Client: Which surface of the target does this minibinder cover?

Consultant: A largely hydrophobic patch of strands, with a helix and loops beside it, on a HAD family phosphatase from Phenylobacterium, possibly just one domain. All structures and binding outcomes here are computed predictions, not measurements.

Client: Here is the target: MIRLIATDLDGTLLRHDGSISARTRKALGNAREAGIAVAFVTARPPRDVHHIADDLAITGLAVCSNGALLYDLAESRVMRQEALPTAIALELIGELRRSDPHFSFATEHGHKVGREDAFPVAMFDGFVHHHEPRVEPVHSLCDEDLIKILVHHPVHEIDDLHALIRSLAGDRVAVTHSGADFVEFGALGVSKASGLLHLAADLGVEAHEIIAFGDMPNDIPMLRAAGRASPSPTPTPRPGRRHRDHRHQPGRRRGEDHRDAAGLA

And the 83-residue starting binder: SDDDFKELLVMKRNADDDDDDDDDDDALFLVIVQSKGKPYAFIMNADGDELASNYPDDVSEEELKKAQKYAKKLLEEYMAEDD

Folding the sequences together gives this model.
């Protein structure tokens, strides 16, 4: 029996402009009236989730920062943190500096960010909520609350930088990049899926009682482990997987506007 | 037995190229239906193809097929409506 809807925010629950449609609000209300909990599973840090949670009156636990944080929205408190071990972070920073002294570094700690002086402050432009990074030597910034290291290089293209850092780091950390001109690395094994499992454990919800909705394609096998997710007559690909069918282009959006349904009568 | 299904939820995923044109062919939908107090959840594309599902352990294959058919019908009705 489904007890939890786990939903991403950006590109899922939210429209491109950050709004939530009236139909989506009604749908979430219907789920809650049926006794189905709704939890966010998002790349956003907690500081960027509160206004959405307030708007929807959601006060439970949320998975933030791509699984690095389990956060209590009602108490504004981090319940669980998957920190990047400082020894690994400092080792990799040292290796990168030895390979090229033009590397510069910043840190993410859930509620705050830090940077060494050489890391361009412009890399933080475009964050939704203003958060001035502390300017300190990177060794001072790497503490037990460290979640991620951000890596910048002034001349590497982002895809080349990503490949270089993945090659150097091996299996010690998870390496990703955002849409910005920096690469990130964090604790190995931290993902939206691992964060969702921690959230489910705290709620007493088993994996087969969850439906995940969003860009969580590696969640399907784990969320379906005890369910009836065996092959049906209709294939069951991963959630959030986009399927491009260019033969179906109806020309106008259906059901996404504020137009009144009374026109059907 | 009560074979009547009811809609609990139809929710559209707002895809990353939602602004590109008015085409919904990349859209994903979460459809939850209920029968006899048992929810059946489906993730579907705009064509009604099932991409993922979650449902009670004790449902028969026949009950599941009925839930799938009803969920696809709801999606067709949802997509036919102006929002």
């Amino acid at each position: 029996m489904i007890r939890l809807i786990a939903t991403d925010l950006d590109g899922t629950l939210l429209r491109h402009d950050g709004s939530i449609s009236a139909r989506t609000r009604k749908a979430l209300g219907n789920a809650r009236e049926a006794g189905i909990a709704v939890a966010f599973v998002t790349a956003r840090p907690p500081r960027d989730v509160h206004h959405i949670a307030d708007d929807l009156a959601i006060t439970g636990l949320a998975v933030c920062s791509n699984g690095a944080l389990l956060y209590d929205l009602a108490e504004s408190r981090v319940m669980r943190q998957e920190a990047l071990p400082t020894a690994i972070a400092l080792e990799l920073i040292g290796e990168l500096r030895r390979s090229d002294p033009h590397f510069s570094f910043a840190t993410e700690h859930g509620h705050k960010v830090g940077r060494e002086d050489a890391f361009p402050v412009a890399m933080f432009d475009g964050f939704v909520h203003h958060h001035e990074p502390r300017v300190e030597p990177v060794h001072s910034l790497c503490d037990e609350d460290l979640i991620k290291i951000l890596v910048h290089h002034p001349v590497h293209e982002i895809d080349d930088l990503h490949a270089l850092i993945r090659s150097l780091a091996g299996d010690r950390v998870a390496v990703t990049h955002s849409g910005a001109d920096f690469v990130e690395f964090g604790a190995l094994g931290v993902s939206k899926a691992s964060g969702l499992l921690h959230l489910a454990a705290d709620l007493g919800v088993e994996a087969h009682e969850i439906i995940a909705f969003g860009d969580m394609p590696n969640d399907i096998p784990m969320l379906r482990a005890a369910g009836r997710a065996s092959p049906s007559p209709t294939p069951t690909p991963r959630p959030g997987r986009r399927h491009r069918d260019h033969r179906h282009q109806p020309g106008r959006r259906r059901g996404e506007d504020h137009r009144d349904a009374a026109g059907l009568a | 037995s009560d074979d009547d299904f009811k809609e609990l939820l139809v929710m559209k995923r707002n895809a990353d190229d939602d602004d590109d044109d008015d085409d919904d062919d990349d859209a994903l939908f979460l459809v939850i239906v209920q029968s006899k107090g048992k929810p059946y959840a489906f993730i579907m594309n705009a064509d009604g193809d099932e991409l993922a599902s979650n449902y009670p352990d004790d449902v028969s294959e026949e009950e599941l097929k009925k839930a799938q058919k009803y969920a696809k019908k709801l999606l067709e009705e949802y997509m036919a409506e102006d929002d």

With that as the reference, what does tyrosine in place of the binder's Ile32 do?

Consultant: Ile32, on the second strand, rests against target Ile5. The mutation is predicted to destabilize the complex severely. No reliable pose emerges, perhaps because the ring is too bulky here.

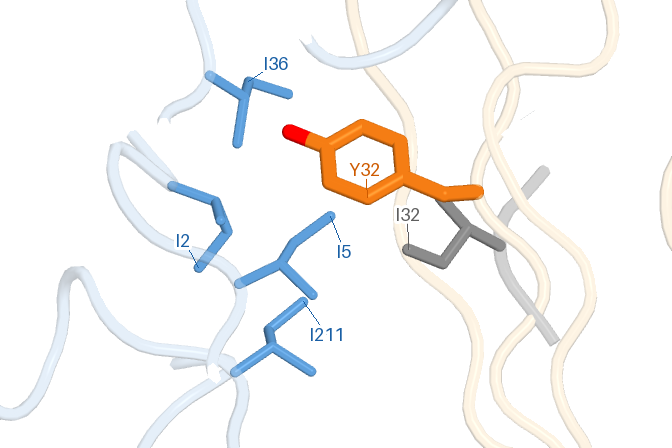
Tyrosine (orange) in place of Ile32 (gray), with target Ile2, Ile5, Ile36 and Ile211 (blue). Only one of the repeated predictions is pictured each time, with dashes for its possible hydrogen bonds; the description keeps to bonds found in a majority of the models.

Client: What about leucine in place of Ala41 and aspartate in place of Glu81?

Consultant: Third-strand Ala41 touches target Ile2 and Ile211, while loop residue Glu81 forms a salt bridge with target Arg23. Predicted affinity is far lower, and the binder's placement is uncertain. Crowding by leucine or aspartate's shorter reach could be responsible.

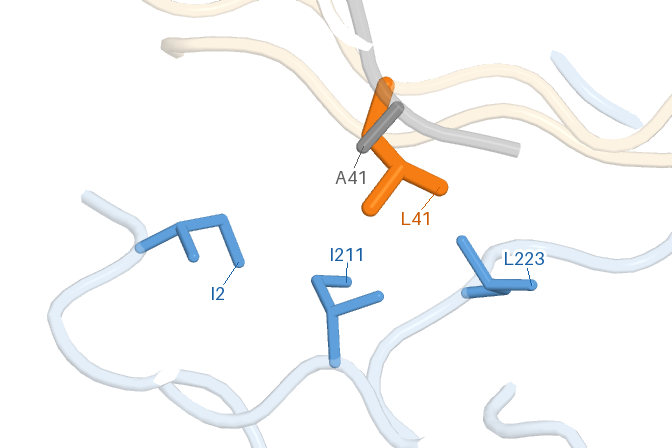
Leucine in place of Ala41, with target Ile2, Ile211 and Leu223.

Client: Phenylalanine in place of Gly37?

Consultant: This loop glycine only grazes target Met1. Predicted affinity is essentially unchanged, so the reference stays. The pose shifts, but the ring also just brushes Met1, apparently finding nowhere to bury itself.

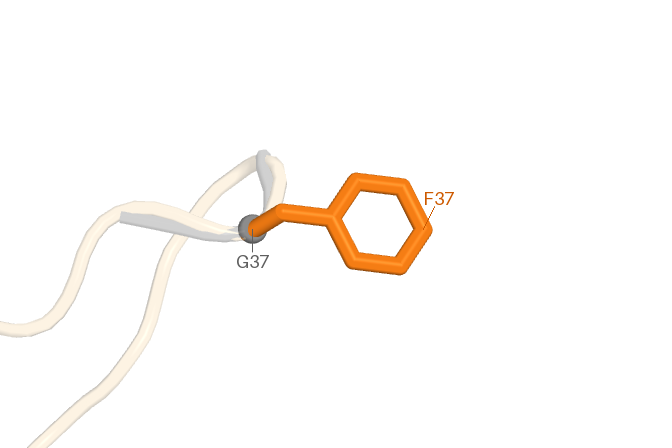
Phenylalanine in place of Gly37, with the old binder overlaid on the new pose.

Client: Glutamate in place of Ala41, with tyrosine in place of Asp58?

Consultant: Ala41 faces those two target isoleucines; Asp58, in a loop, has no lasting partner. This variant is expected to reduce affinity sharply, and it has no dependable pose. Both variants enlarging position 41 suggest limited room, though neither isolates that change.

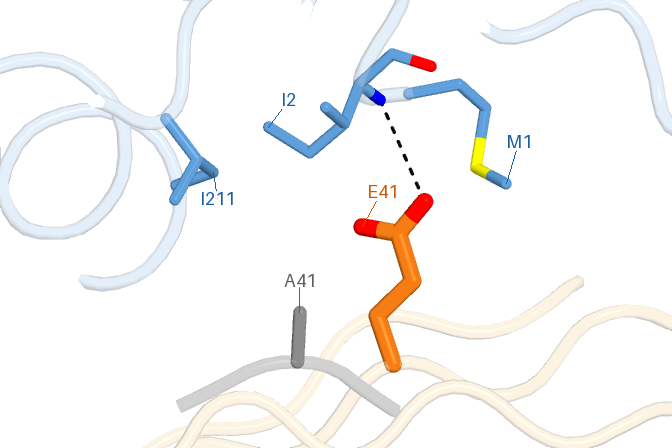
Glutamate in place of Ala41, with target Met1, Ile2 and Ile211.

Client: And phenylalanine in place of Tyr78?

Consultant: Tyr78, on the binder's helix, lies against target Arg23. Predicted affinity is about the same, and tyrosine stays. Phenylalanine still meets Arg23 in a shifted pose, so the hydroxyl seems dispensable.

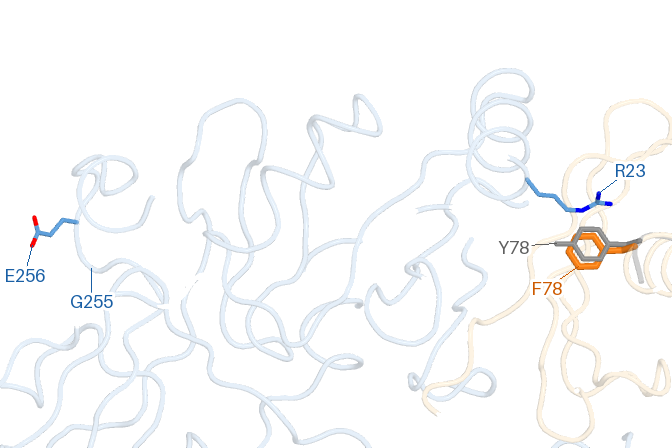
Phenylalanine in place of Tyr78, with target Arg23, Gly255 and Glu256.

Client: Phenylalanine in place of Leu8, plus asparagine in place of Asp47?

Consultant: First-strand Leu8 touches target Ala34 and makes a backbone hydrogen bond to target Asn30. Loop residue Asp47 has no regular contact. The pair is predicted to destabilize the complex. With no trustworthy pose, a poor fit for the ring is only a guess.

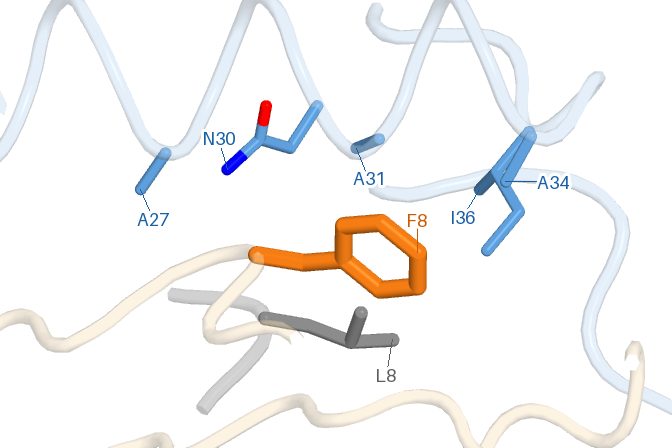
Phenylalanine in place of Leu8, with target Ala27, Asn30, Ala31, Ala34 and Ile36.

Client: How about glutamine in place of Leu8 and glycine in place of Leu51?

Consultant: Leu8 sits against the target helix, whereas fourth-strand Leu51 makes no consistent target contact. Predicted affinity is much lower, with no settled pose. Glutamine may sacrifice hydrophobic packing, or glycine may loosen the binder's sheet.

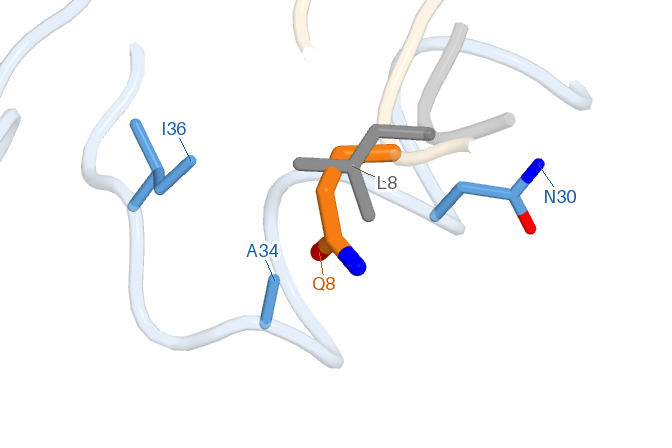
Glutamine in place of Leu8, with target Asn30, Ala34 and Ile36.

Client: Phenylalanine in place of Met11, with tryptophan in place of Ala52?

Consultant: Met11, on the first strand, contacts target Thr24 and Phe213; Ala52, on the fourth, has no stable partner. These mutations are predicted to destabilize the complex greatly. The pose is unresolved, and either ring might crowd the interface or the fold.

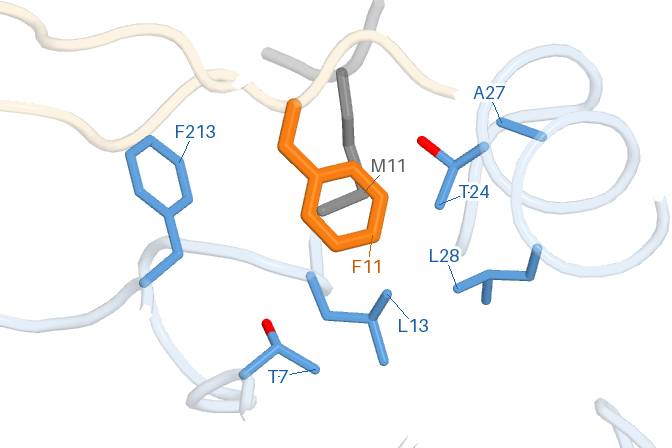
Phenylalanine in place of Met11, with target Thr7, Leu13, Thr24, Ala27, Leu28 and Phe213.

Client: Glutamine in place of Tyr78?

Consultant: Replacing the ring that leans on target Arg23 is expected to reduce affinity. Yet glutamine touches and hydrogen-bonds to Arg23, and in the shifted pose binder Glu7 pairs with that arginine while binder Leu8 packs against target Asn30. These gains don't explain the outcome; possibly an aromatic face suits arginine's flat charged group better.

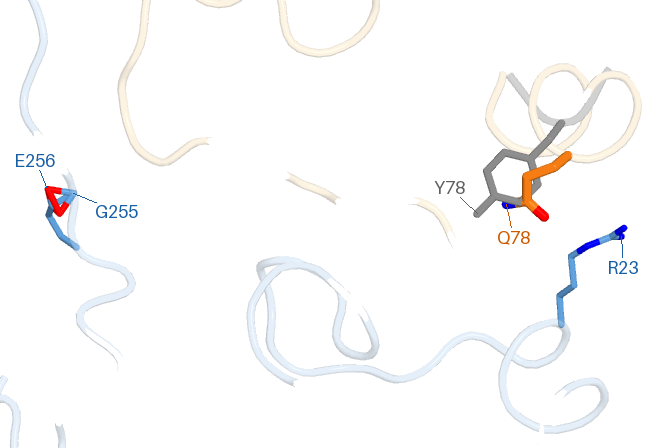
Glutamine in place of Tyr78, with target Arg23, Gly255 and Glu256.

Client: Lysine in place of Arg13, and tryptophan in place of Pro56?

Consultant: First-strand Arg13 lies along target Thr12 and Phe213 and forms a salt bridge with Asp215. Loop residue Pro56 skims target Met1 and Arg228. Predicted affinity is far lower, and no clear pose remains. Lysine may not reproduce arginine's packing, or losing proline may reshape the loop.

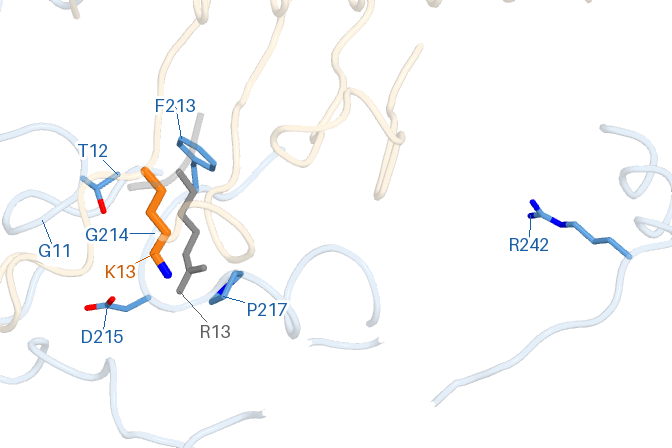
Lysine in place of Arg13, with target Gly11, Thr12, Phe213, Gly214, Asp215, Pro217 and Arg242.

Client: Asparagine in place of Asp26, together with tryptophan in place of Tyr78?

Consultant: In the reference, still the starting binder, loop residue Asp26 hardly reaches target His243, and Tyr78 meets target Arg23. This variant is predicted to stabilize the complex and becomes the reference. As the pose shifts, Trp78 keeps the Arg23 packing and adds a backbone hydrogen bond to it, and binder Asp16 gains one to target His16. Asn26 merely brushes target Arg244, Pro250 and Arg252. The broader ring plausibly helps, but neither mutation is isolated.

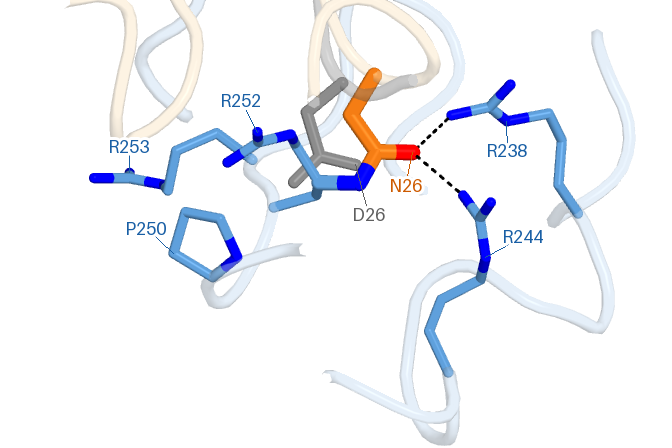
Asparagine in place of Asp26, the old binder overlaid on the new pose, with target Arg238, Arg244, Pro250, Arg252 and Arg253.

Client: Valine in place of Leu30, with aspartate in place of Glu50?

Consultant: Second-strand Leu30 now touches target Ile5, Ile211 and Phe213; fourth-strand Glu50 has no persistent contact. Predicted affinity is lower, so neither mutation is kept. In a different pose, valine retains Ile211 and Phe213 but loses Ile5, and Asp50 stays unengaged. Valine may be too short.

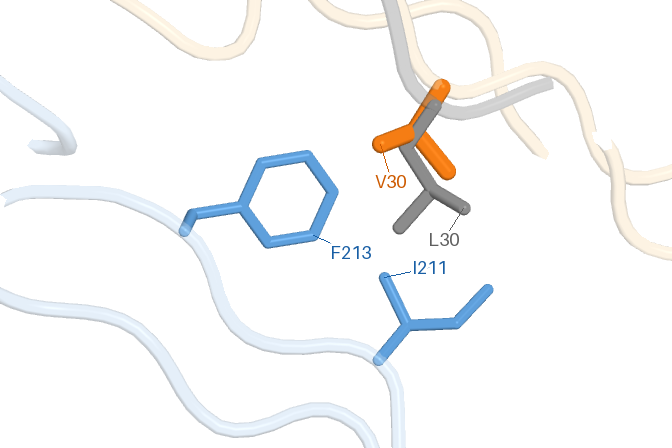
Valine in place of Leu30, the old binder overlaid on the new pose, with target Ile211 and Phe213.

Client: Leucine in place of Met11?

Consultant: Met11 now nestles against target Leu13, Thr24 and Phe213. The mutation is expected to enhance affinity and joins the reference. Leucine keeps those partners and adds target Ala27, so its branched shape probably fits better. The pose shifts: binder Leu8 packs against target Asn30, binder Asn14 bonds backbone to backbone with target Gly11, and the bond to target His16 disappears.

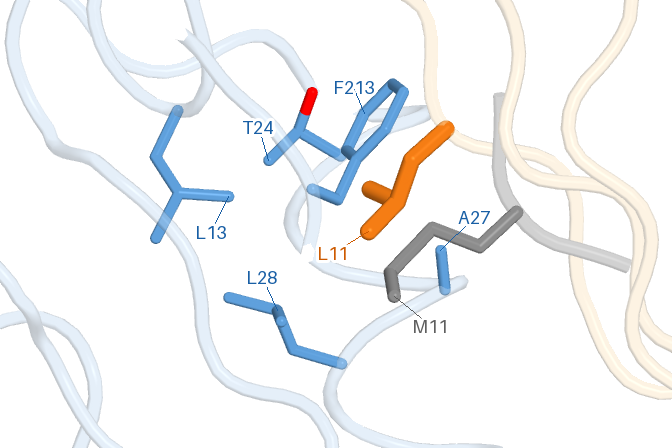
Leucine in place of Met11, with target Leu13, Thr24, Ala27, Leu28 and Phe213.

Client: Lysine in place of Asp16, and alanine in place of Ser53?

Consultant: Loop residue Asp16 now lacks a steady partner, and fourth-strand Ser53 grazes target Leu223. Predicted affinity is higher, so both mutations are kept. The pose is different, but Lys16 holds no contact and Ala53 only skims target Ala225, leaving the gain unexplained.

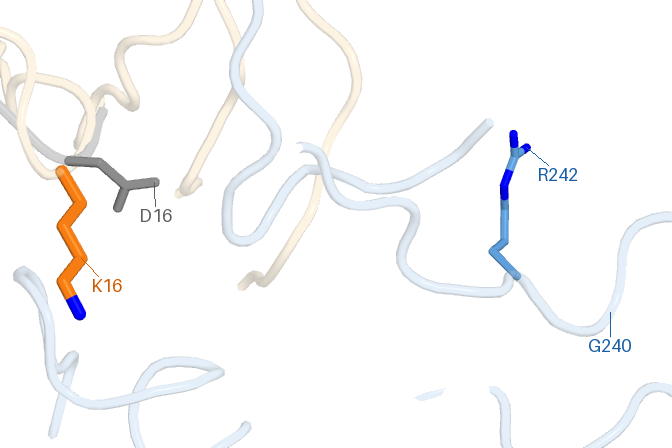
Lysine in place of Asp16, with target Gly240 and Arg242.

Client: Which design is best overall?

Consultant: That variant, carrying Leu11, Lys16, Asn26, Ala53 and Trp78. Its modelled interface is confident, and its predicted affinity is far higher than the starting binder's: SDDDFKELLVLKRNAKDDDDDDDDDNALFLVIVQSKGKPYAFIMNADGDELAANYPDDVSEEELKKAQKYAKKLLEEWMAEDD

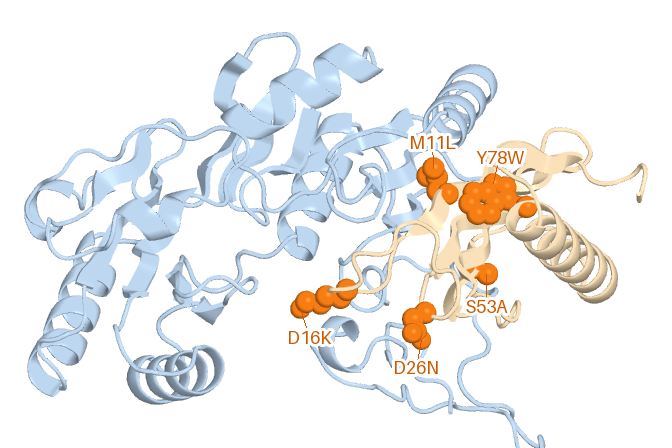
The final complex, target pale blue and binder pale orange, with mutated side chains as orange spheres.

Client: So what does this target want from a binder?

Consultant: The predictions favor aliphatic side chains on the binder's strands: Leu8, Leu9 and Leu11 along the target helix, Leu30 and Ile43 over target Ile211 and Phe213, and Ile32 on target Ile5. Around these, binder Arg13 lies against target Thr12 and Phe213, while Asn14 and Asn54 hydrogen-bond to the target backbone. Target Arg23 appears to prefer an aromatic residue at binder position 78, accompanied by Glu81 and Asp83, and binder Asp21 and Asp57 pair with target Arg15 and Arg228.

The predictions disfavor tyrosine at binder position 32 and glutamine at 78. Less certainly, since these mutations come in pairs, they argue against enlarging Ala41, shortening Leu30, replacing Leu8 or Arg13, or putting phenylalanine at 11.